Designing a minibinder against a Bacteroidota alpha/beta hydrolase

The target is an alpha/beta hydrolase from Bacteroidota, possibly a single domain of it, with this sequence: MKIIQHPSGDDFIAEIIGEGLIIQSEEEAKNLLMTIRFEGSDRLILYQKNITADFFDLSTKLAGNVLQHFSNFRAQLAIVGSFENIVSQSLQDFIYESNKGKRVYFAESLDEALKALS

The binder is a helical protein of 64 residues, which starts as: MSALEIMREKLQEAADPDASPEAKEEFQRLLQAFVDGGGLSSEEFNELLEELQEVQRERRRAAQ

Folding the sequences together gives this model.
């Protein structure tokens, strides 16, 4: 796992780069969040390919639990991926509401993610 | 001493410009342990890290 630091304001946005699944549980998301907070950032970018598909199945409650951890630890997440062709209405609604807030943002490019977290 | 009082003392050690790398590692280790064990809330975690980060930012500005 590699962390790319994008200078922003008085600190940085942490882009997480890696092969395979990095986030398979809410505990892994919390541990990564706390690690990045300690390194001096409260803004993370993850790629959809590095997150378990269970996150995008709302019946698992993983997305809601991860959002709660980011809220509790005053941190922001952007997920870069492809979200145009979602057939699940509940997932579409979740993404729409999430992108209105300050905790988890679903972006279709790195540039969009960096802009949303700035 | 409460967990928060212990952490604030450790924060002063970790923020010292002459602090060893071990002092910062000890701060991180204790902070993680207290949060995992329920001795500190997420709000207390946030306050401690924001305080540490503010001291670090002020040192960067003073060095310019």

The target's site is mostly helical. Its hydrophobic M34, F38 and F73 lie among polar and charged residues that include K30, N31, R37, N72 and R74. The starting binder faces them with helices 2 and 3, and each mutant is made from the running best and compared with it. All structures and effects here are computed, and none has been confirmed by experiment.

What does R57Y do in the binder's helix 3?

Result: It is predicted to impair binding severely. R57 has no steady contact with the target, yet with tyrosine in its place the binder cannot be positioned reliably. The contacts do not explain the loss, and the starting design remains the running best.

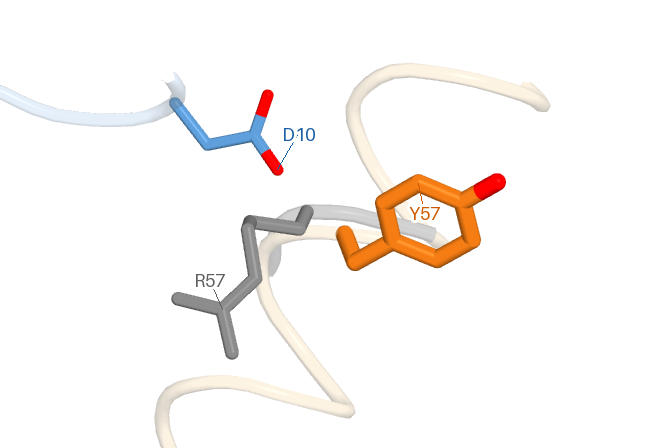
R57Y is overlaid on the earlier design's pose near target D10, with the old side chain in gray, the new one in orange and the target in blue. Dashes in these pictures mark polar contacts in a single prediction; the discussion ignores those that don't recur across predictions.

How does V35Y, in helix 2, fare?

Result: This substitution is predicted to improve binding, and the mutant becomes the running best. Both valine and tyrosine rest against target M34 and F73, so the larger aromatic ring may simply cover that hydrophobic patch more fully. Nearby packing also adjusts, with binder F45 moving from target R37 to F38.

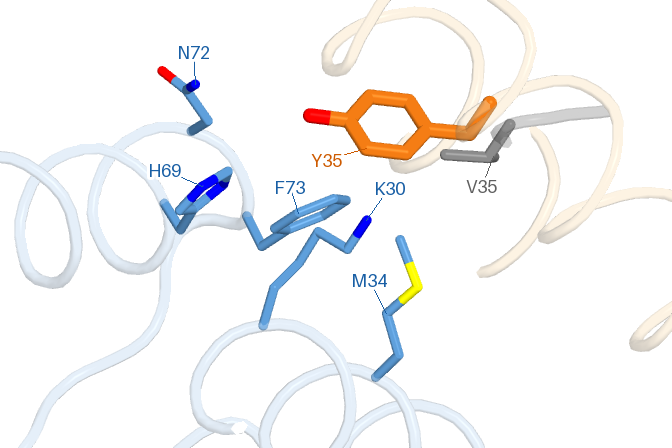
V35Y is shown with target K30, M34, H69, N72 and F73.

What if helix 2 takes Y35N and D36E together?

Result: The pair is predicted to impair binding greatly and is dropped. In the running best, Y35 covers target M34 and F73, while D36 forms a salt bridge with target K30. The mutant has no dependable placement. A small polar asparagine plausibly suits the hydrophobic patch poorly, but its effect cannot be separated from that of the longer acid.

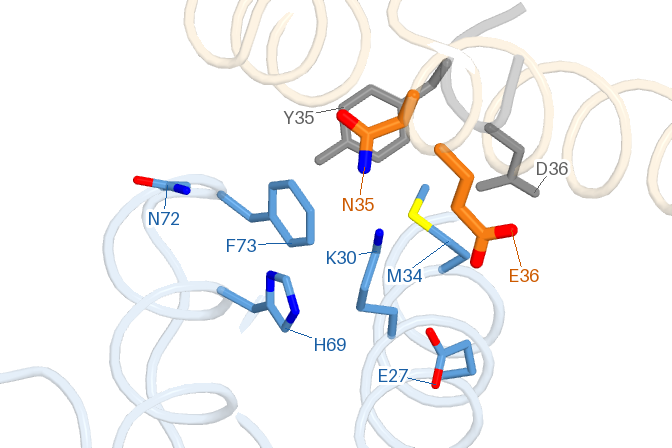
Y35N and D36E appear beside target E27, K30, M34 and F73.

What comes of L52V with Q56R, in helix 3?

Result: Together they are predicted to improve binding, and both are kept. Neither original residue contacts the target steadily. Now V52 grazes target F38 and R56 hydrogen-bonds to its backbone. Binder Q53 also bonds to that backbone, while binder K24 and F27 settle against F38 and F45 leaves it. The gain may come from this fuller enclosure of F38.

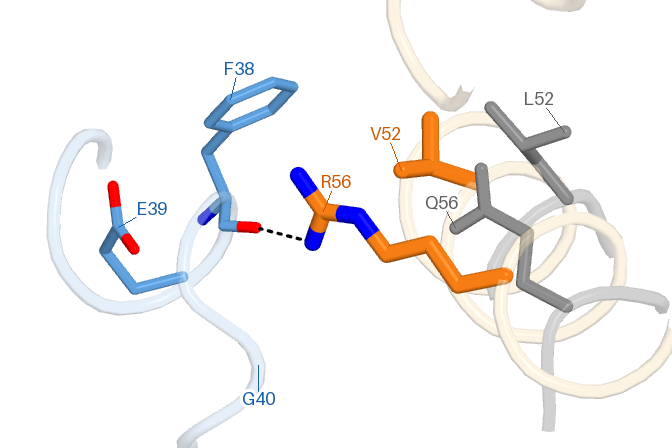
L52V and Q56R are drawn with target F38, E39 and G40.

How does L49V, in the same helix, compare?

Result: The shorter side chain is predicted to improve binding and joins the running best. Leucine lies against target R37 and F38, whereas valine reaches only R37. With no new contact appearing, the reason for the gain is unclear.

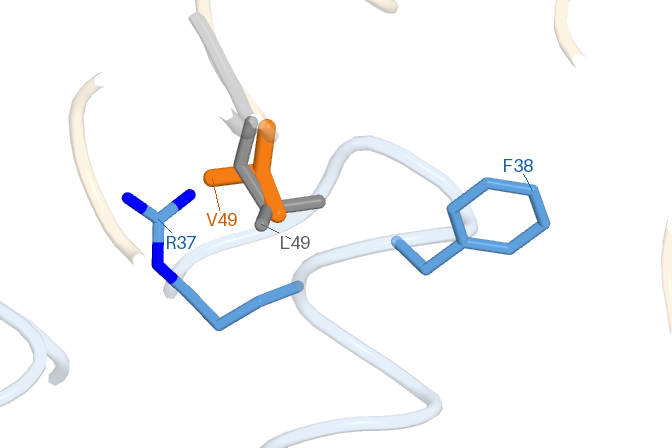
L49V is shown next to target R37 and F38.

What happens with Q28M and Q32L in helix 2, plus E50D in helix 3?

Result: Binding is predicted to improve, and all three are carried forward. M28 keeps the glutamine's contact with target F38 and adds T35, while L32 keeps target M34 and adds N31. Binder E50 only brushes target R37 at this stage, but D50 forms a salt bridge with target R74. Nonpolar side chains probably suit the surface around M34 and F38 better than amides do, although no one substitution can be credited.

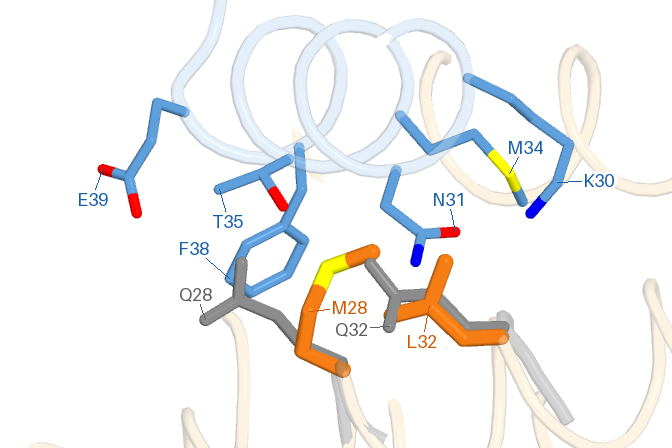
Q28M and Q32L face a stretch of the target that includes N31, M34, T35 and F38.

What about K24R and L31M in helix 2, with Q53M in helix 3?

Result: This mutant is predicted to impair binding sharply and is set aside. R24 and M31 both lie against target F38, where their predecessors hardly reach the target, and R24 adds a salt bridge with target E39. M53 stays against target G40 but loses the glutamine's hydrogen bond to the F38 backbone, and binder L32 leaves target N31. The lost bond may outweigh the new contacts, though Q53M is not tested alone.

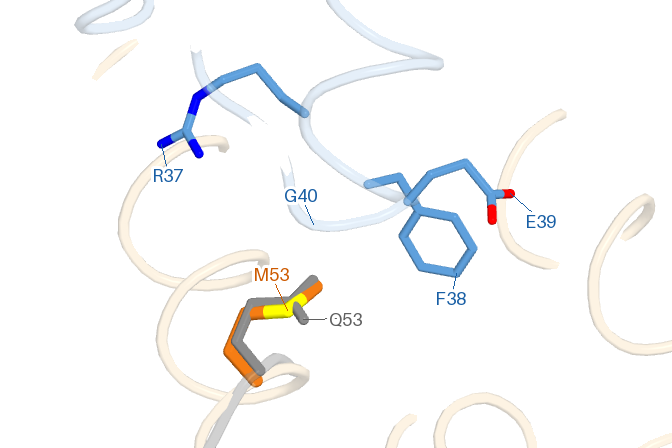
Q53M is shown with target R37, F38, E39 and G40.

How do N46Q and R56Q behave together in helix 3?

Result: They are predicted to impair binding heavily, so neither is kept. Binder N46 hydrogen-bonds to target R37 and the backbone of N72, and nestles against F73 and R74. Q46 engages only R74, and the whole binder shifts. Since Q56 still bonds to the backbone of target F38, the longer amide at position 46 is the likelier cause.

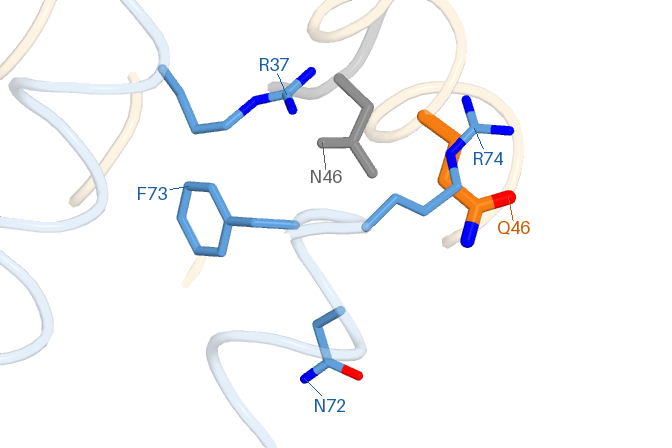
N46Q appears among target R37, N72, F73 and R74.

What does N46H do on its own?

Result: Histidine is predicted to impair binding by a wide margin, and N46 stays. H46 retains the bond to the target's N72 backbone and the contact with R74, but loses R37 and F73. The binder shifts again, and its Y35 comes away from target M34. The ring apparently cannot reproduce the way a compact amide links R37 and N72.

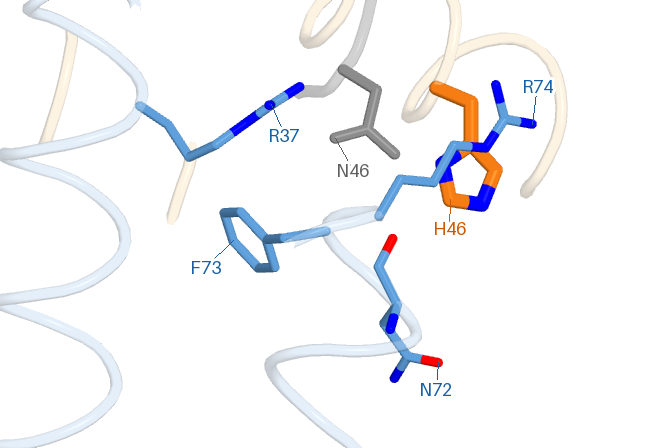
N46H is drawn with target R37, N72, F73 and R74.

What follows from Y35V in helix 2 and F45L in helix 3?

Result: Replacing both rings is predicted to impair binding strongly, and the running best is unchanged. V35 holds target K30 and M34 but misses F73. Binder F45 spans target M34, R37 and F73, whereas L45 meets only F73. Neither position now bridges M34 and F73, which may explain the loss and fits the earlier preference for tyrosine over valine.

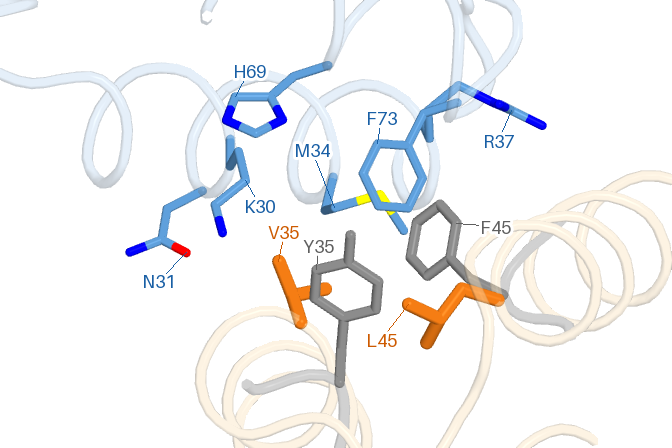
Y35V and F45L are shown near target K30, M34, R37 and F73.

How does F45I fare alongside V49L in helix 3?

Result: The combination is predicted to improve binding and becomes the running best. I45 gives up target R37 but still bridges M34 and F73, so an aromatic ring is not required here. L49 reaches both R37 and F38 on the target. Binder A14 and K24 also close on F38, and binder L31 on M34. Because valine is favored at 49 when F45 is present, the preferred sizes at these positions, a helical turn apart, may depend on each other.

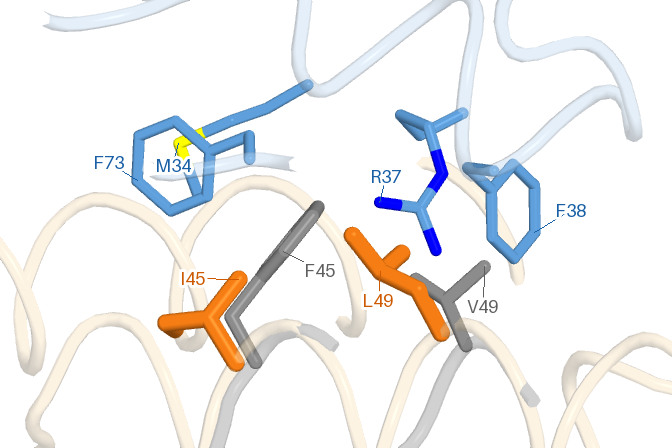
F45I and V49L appear with target M34, R37, F38 and F73.

What does N46H do with I45 and L49 in place?

Result: It is again predicted to impair binding, though by a smaller margin, and is dropped. This time H46 hydrogen-bonds to target R37 and R74 and stays against F73, but misses the N72 backbone. Binder Y35 trades target K30 and M34 for H69 and N72. In neither setting does histidine bond to both R37 and N72, which may be asparagine's advantage.

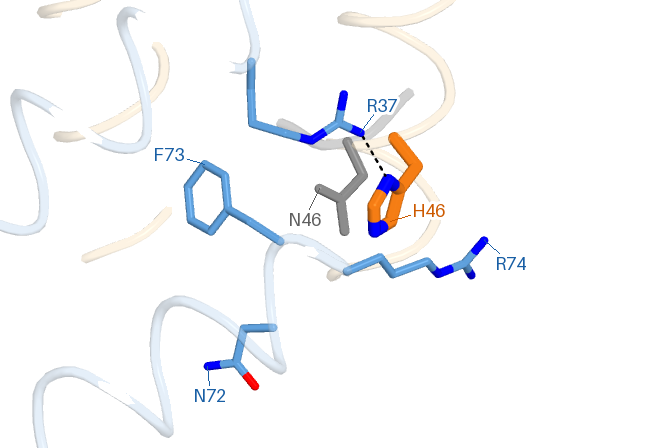
N46H is shown in this design beside target R37, N72, F73 and R74.

What is the effect of S42Q, early in helix 3?

Result: Glutamine is predicted to impair binding, so serine remains. S42 touches target F73, and Q42 adds contact with N72, including a hydrogen bond to its backbone. However, binder N46 loses target R37 and F73, and binder I45 loses target M34. Despite further new contacts along the helix, the larger side chain seems to unsettle more valuable ones.

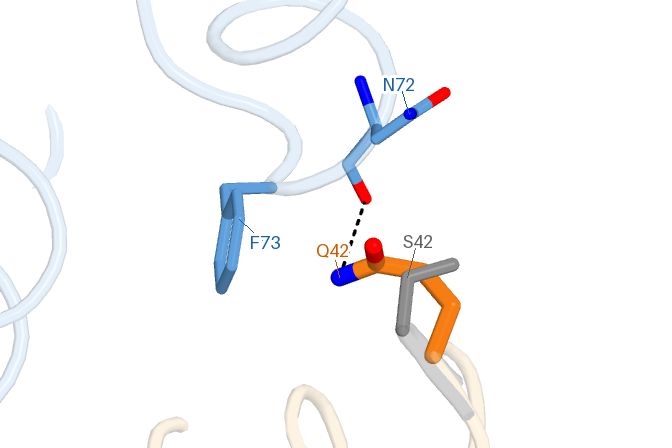
S42Q is drawn with target N72 and F73.

What if D36G in helix 2 is paired with V52R in helix 3?

Result: The mutant is predicted to impair binding severely and is discarded. R52 keeps valine's contact with target F38 and adds a bond to its backbone. G36 escapes the like charge of target E27 but gives up the salt bridge with K30, and binder Y35 loses target M34. The missing salt bridge, glycine's tendency to loosen helices and the bulk of arginine could each contribute.

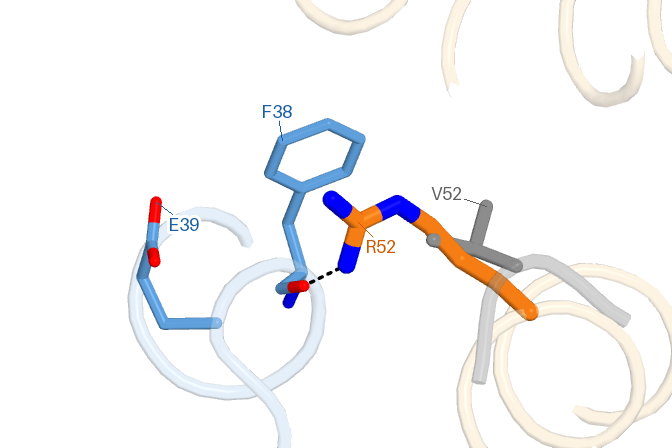
V52R is shown next to target F38 and E39.

How does R59K, late in helix 3, compare?

Result: Predicted binding is essentially unchanged, and the running best keeps R59. Neither side chain has a steady contact with the target, and the positive charge is preserved, so the interface probably feels little difference.

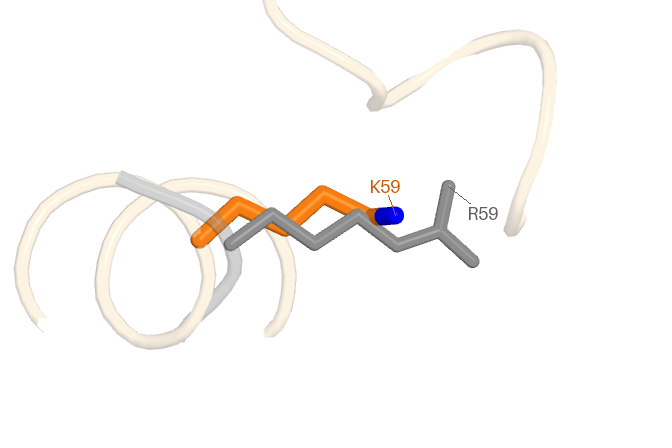
R59K is shown with no target residue near enough to draw.

What does K24G do in helix 2?

Result: Removing the side chain is predicted to impair binding, and lysine is retained. K24 lies against target F38, which glycine only skims, and binder Y35 also loses target M34. The hydrocarbon stem of lysine may supply useful cover for the aromatic ring.

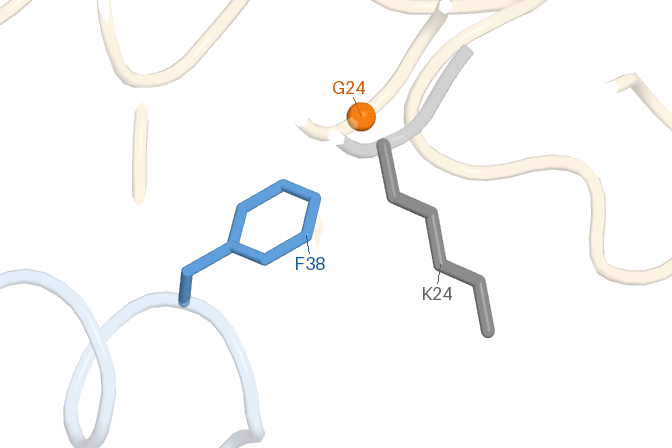
K24G appears beside target F38.

What comes of F27I, in the same helix?

Result: Isoleucine is predicted to impair binding and is not adopted. F27 rests on target F38, while I27 makes no steady target contact. Binder L11 now meets F38, but binder K24 leaves it and binder M28 leaves target M34. The shorter, branched side chain probably lacks the reach needed here.

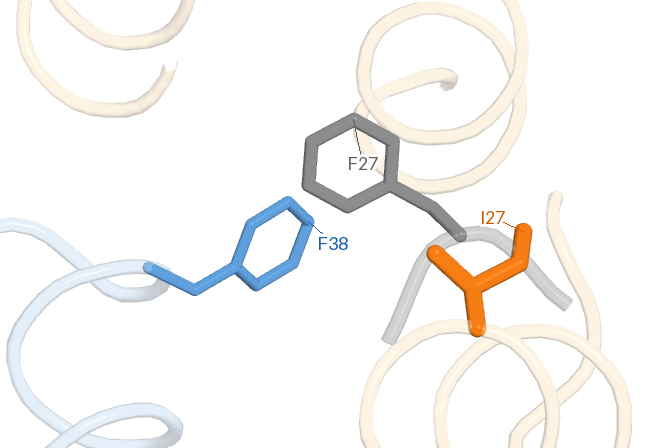
F27I is drawn with target F38.

The overall best design is the mutant made with F45I and V49L, and it is predicted to bind far better than the start. It carries Q28M, Q32L, V35Y, F45I, E50D, L52V and Q56R, with position 49 back at its original leucine. Its sequence is: MSALEIMREKLQEAADPDASPEAKEEFMRLLLAFYDGGGLSSEEINELLDEVQEVRRERRRAAQ

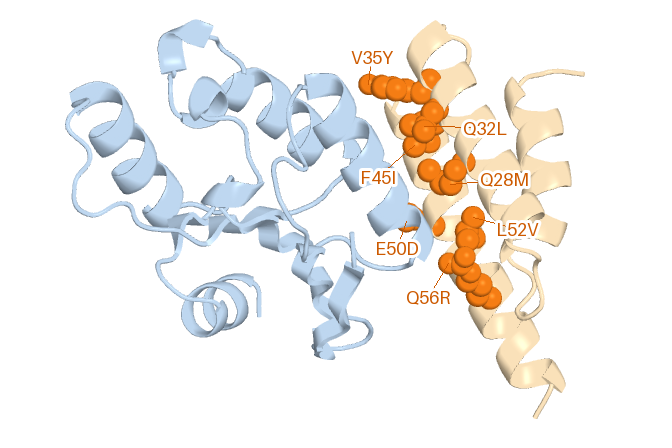
The final complex shows the target in pale blue and the binder in pale orange, with side chains that differ from the start as orange spheres.

The predictions favor a binder that covers two neighboring hydrophobic areas. Target M34 and F73 are bridged by a tyrosine at binder position 35 and an isoleucine at 45, with nonpolar M28, L31 and L32 adding cover on M34. Target F38 is surrounded by binder A14, K24, F27, M28, L49 and V52, with a long side chain preferred at 24 and an aromatic ring at 27. Positions 45 and 49 appear best chosen together.

Around that core, the predictions favor precisely placed polar groups. Asparagine at binder position 46 links target R37 to the N72 backbone, and binder Q53 and R56 donate hydrogen bonds to the target's backbone around F38. Aspartates at binder positions 36 and 50 pair with target K30 and R37, the latter with R74 in an earlier design.

The predictions argue against larger residues at binder positions 42 and 46, shorter ones at 24 and 27, and tyrosine at 57. On the less direct evidence of combined substitutions, they also discourage shrinking Y35 or giving up the polar groups of D36 and Q53. Several mutants gain contacts yet are predicted to bind less well, so a new contact should be weighed against those it displaces.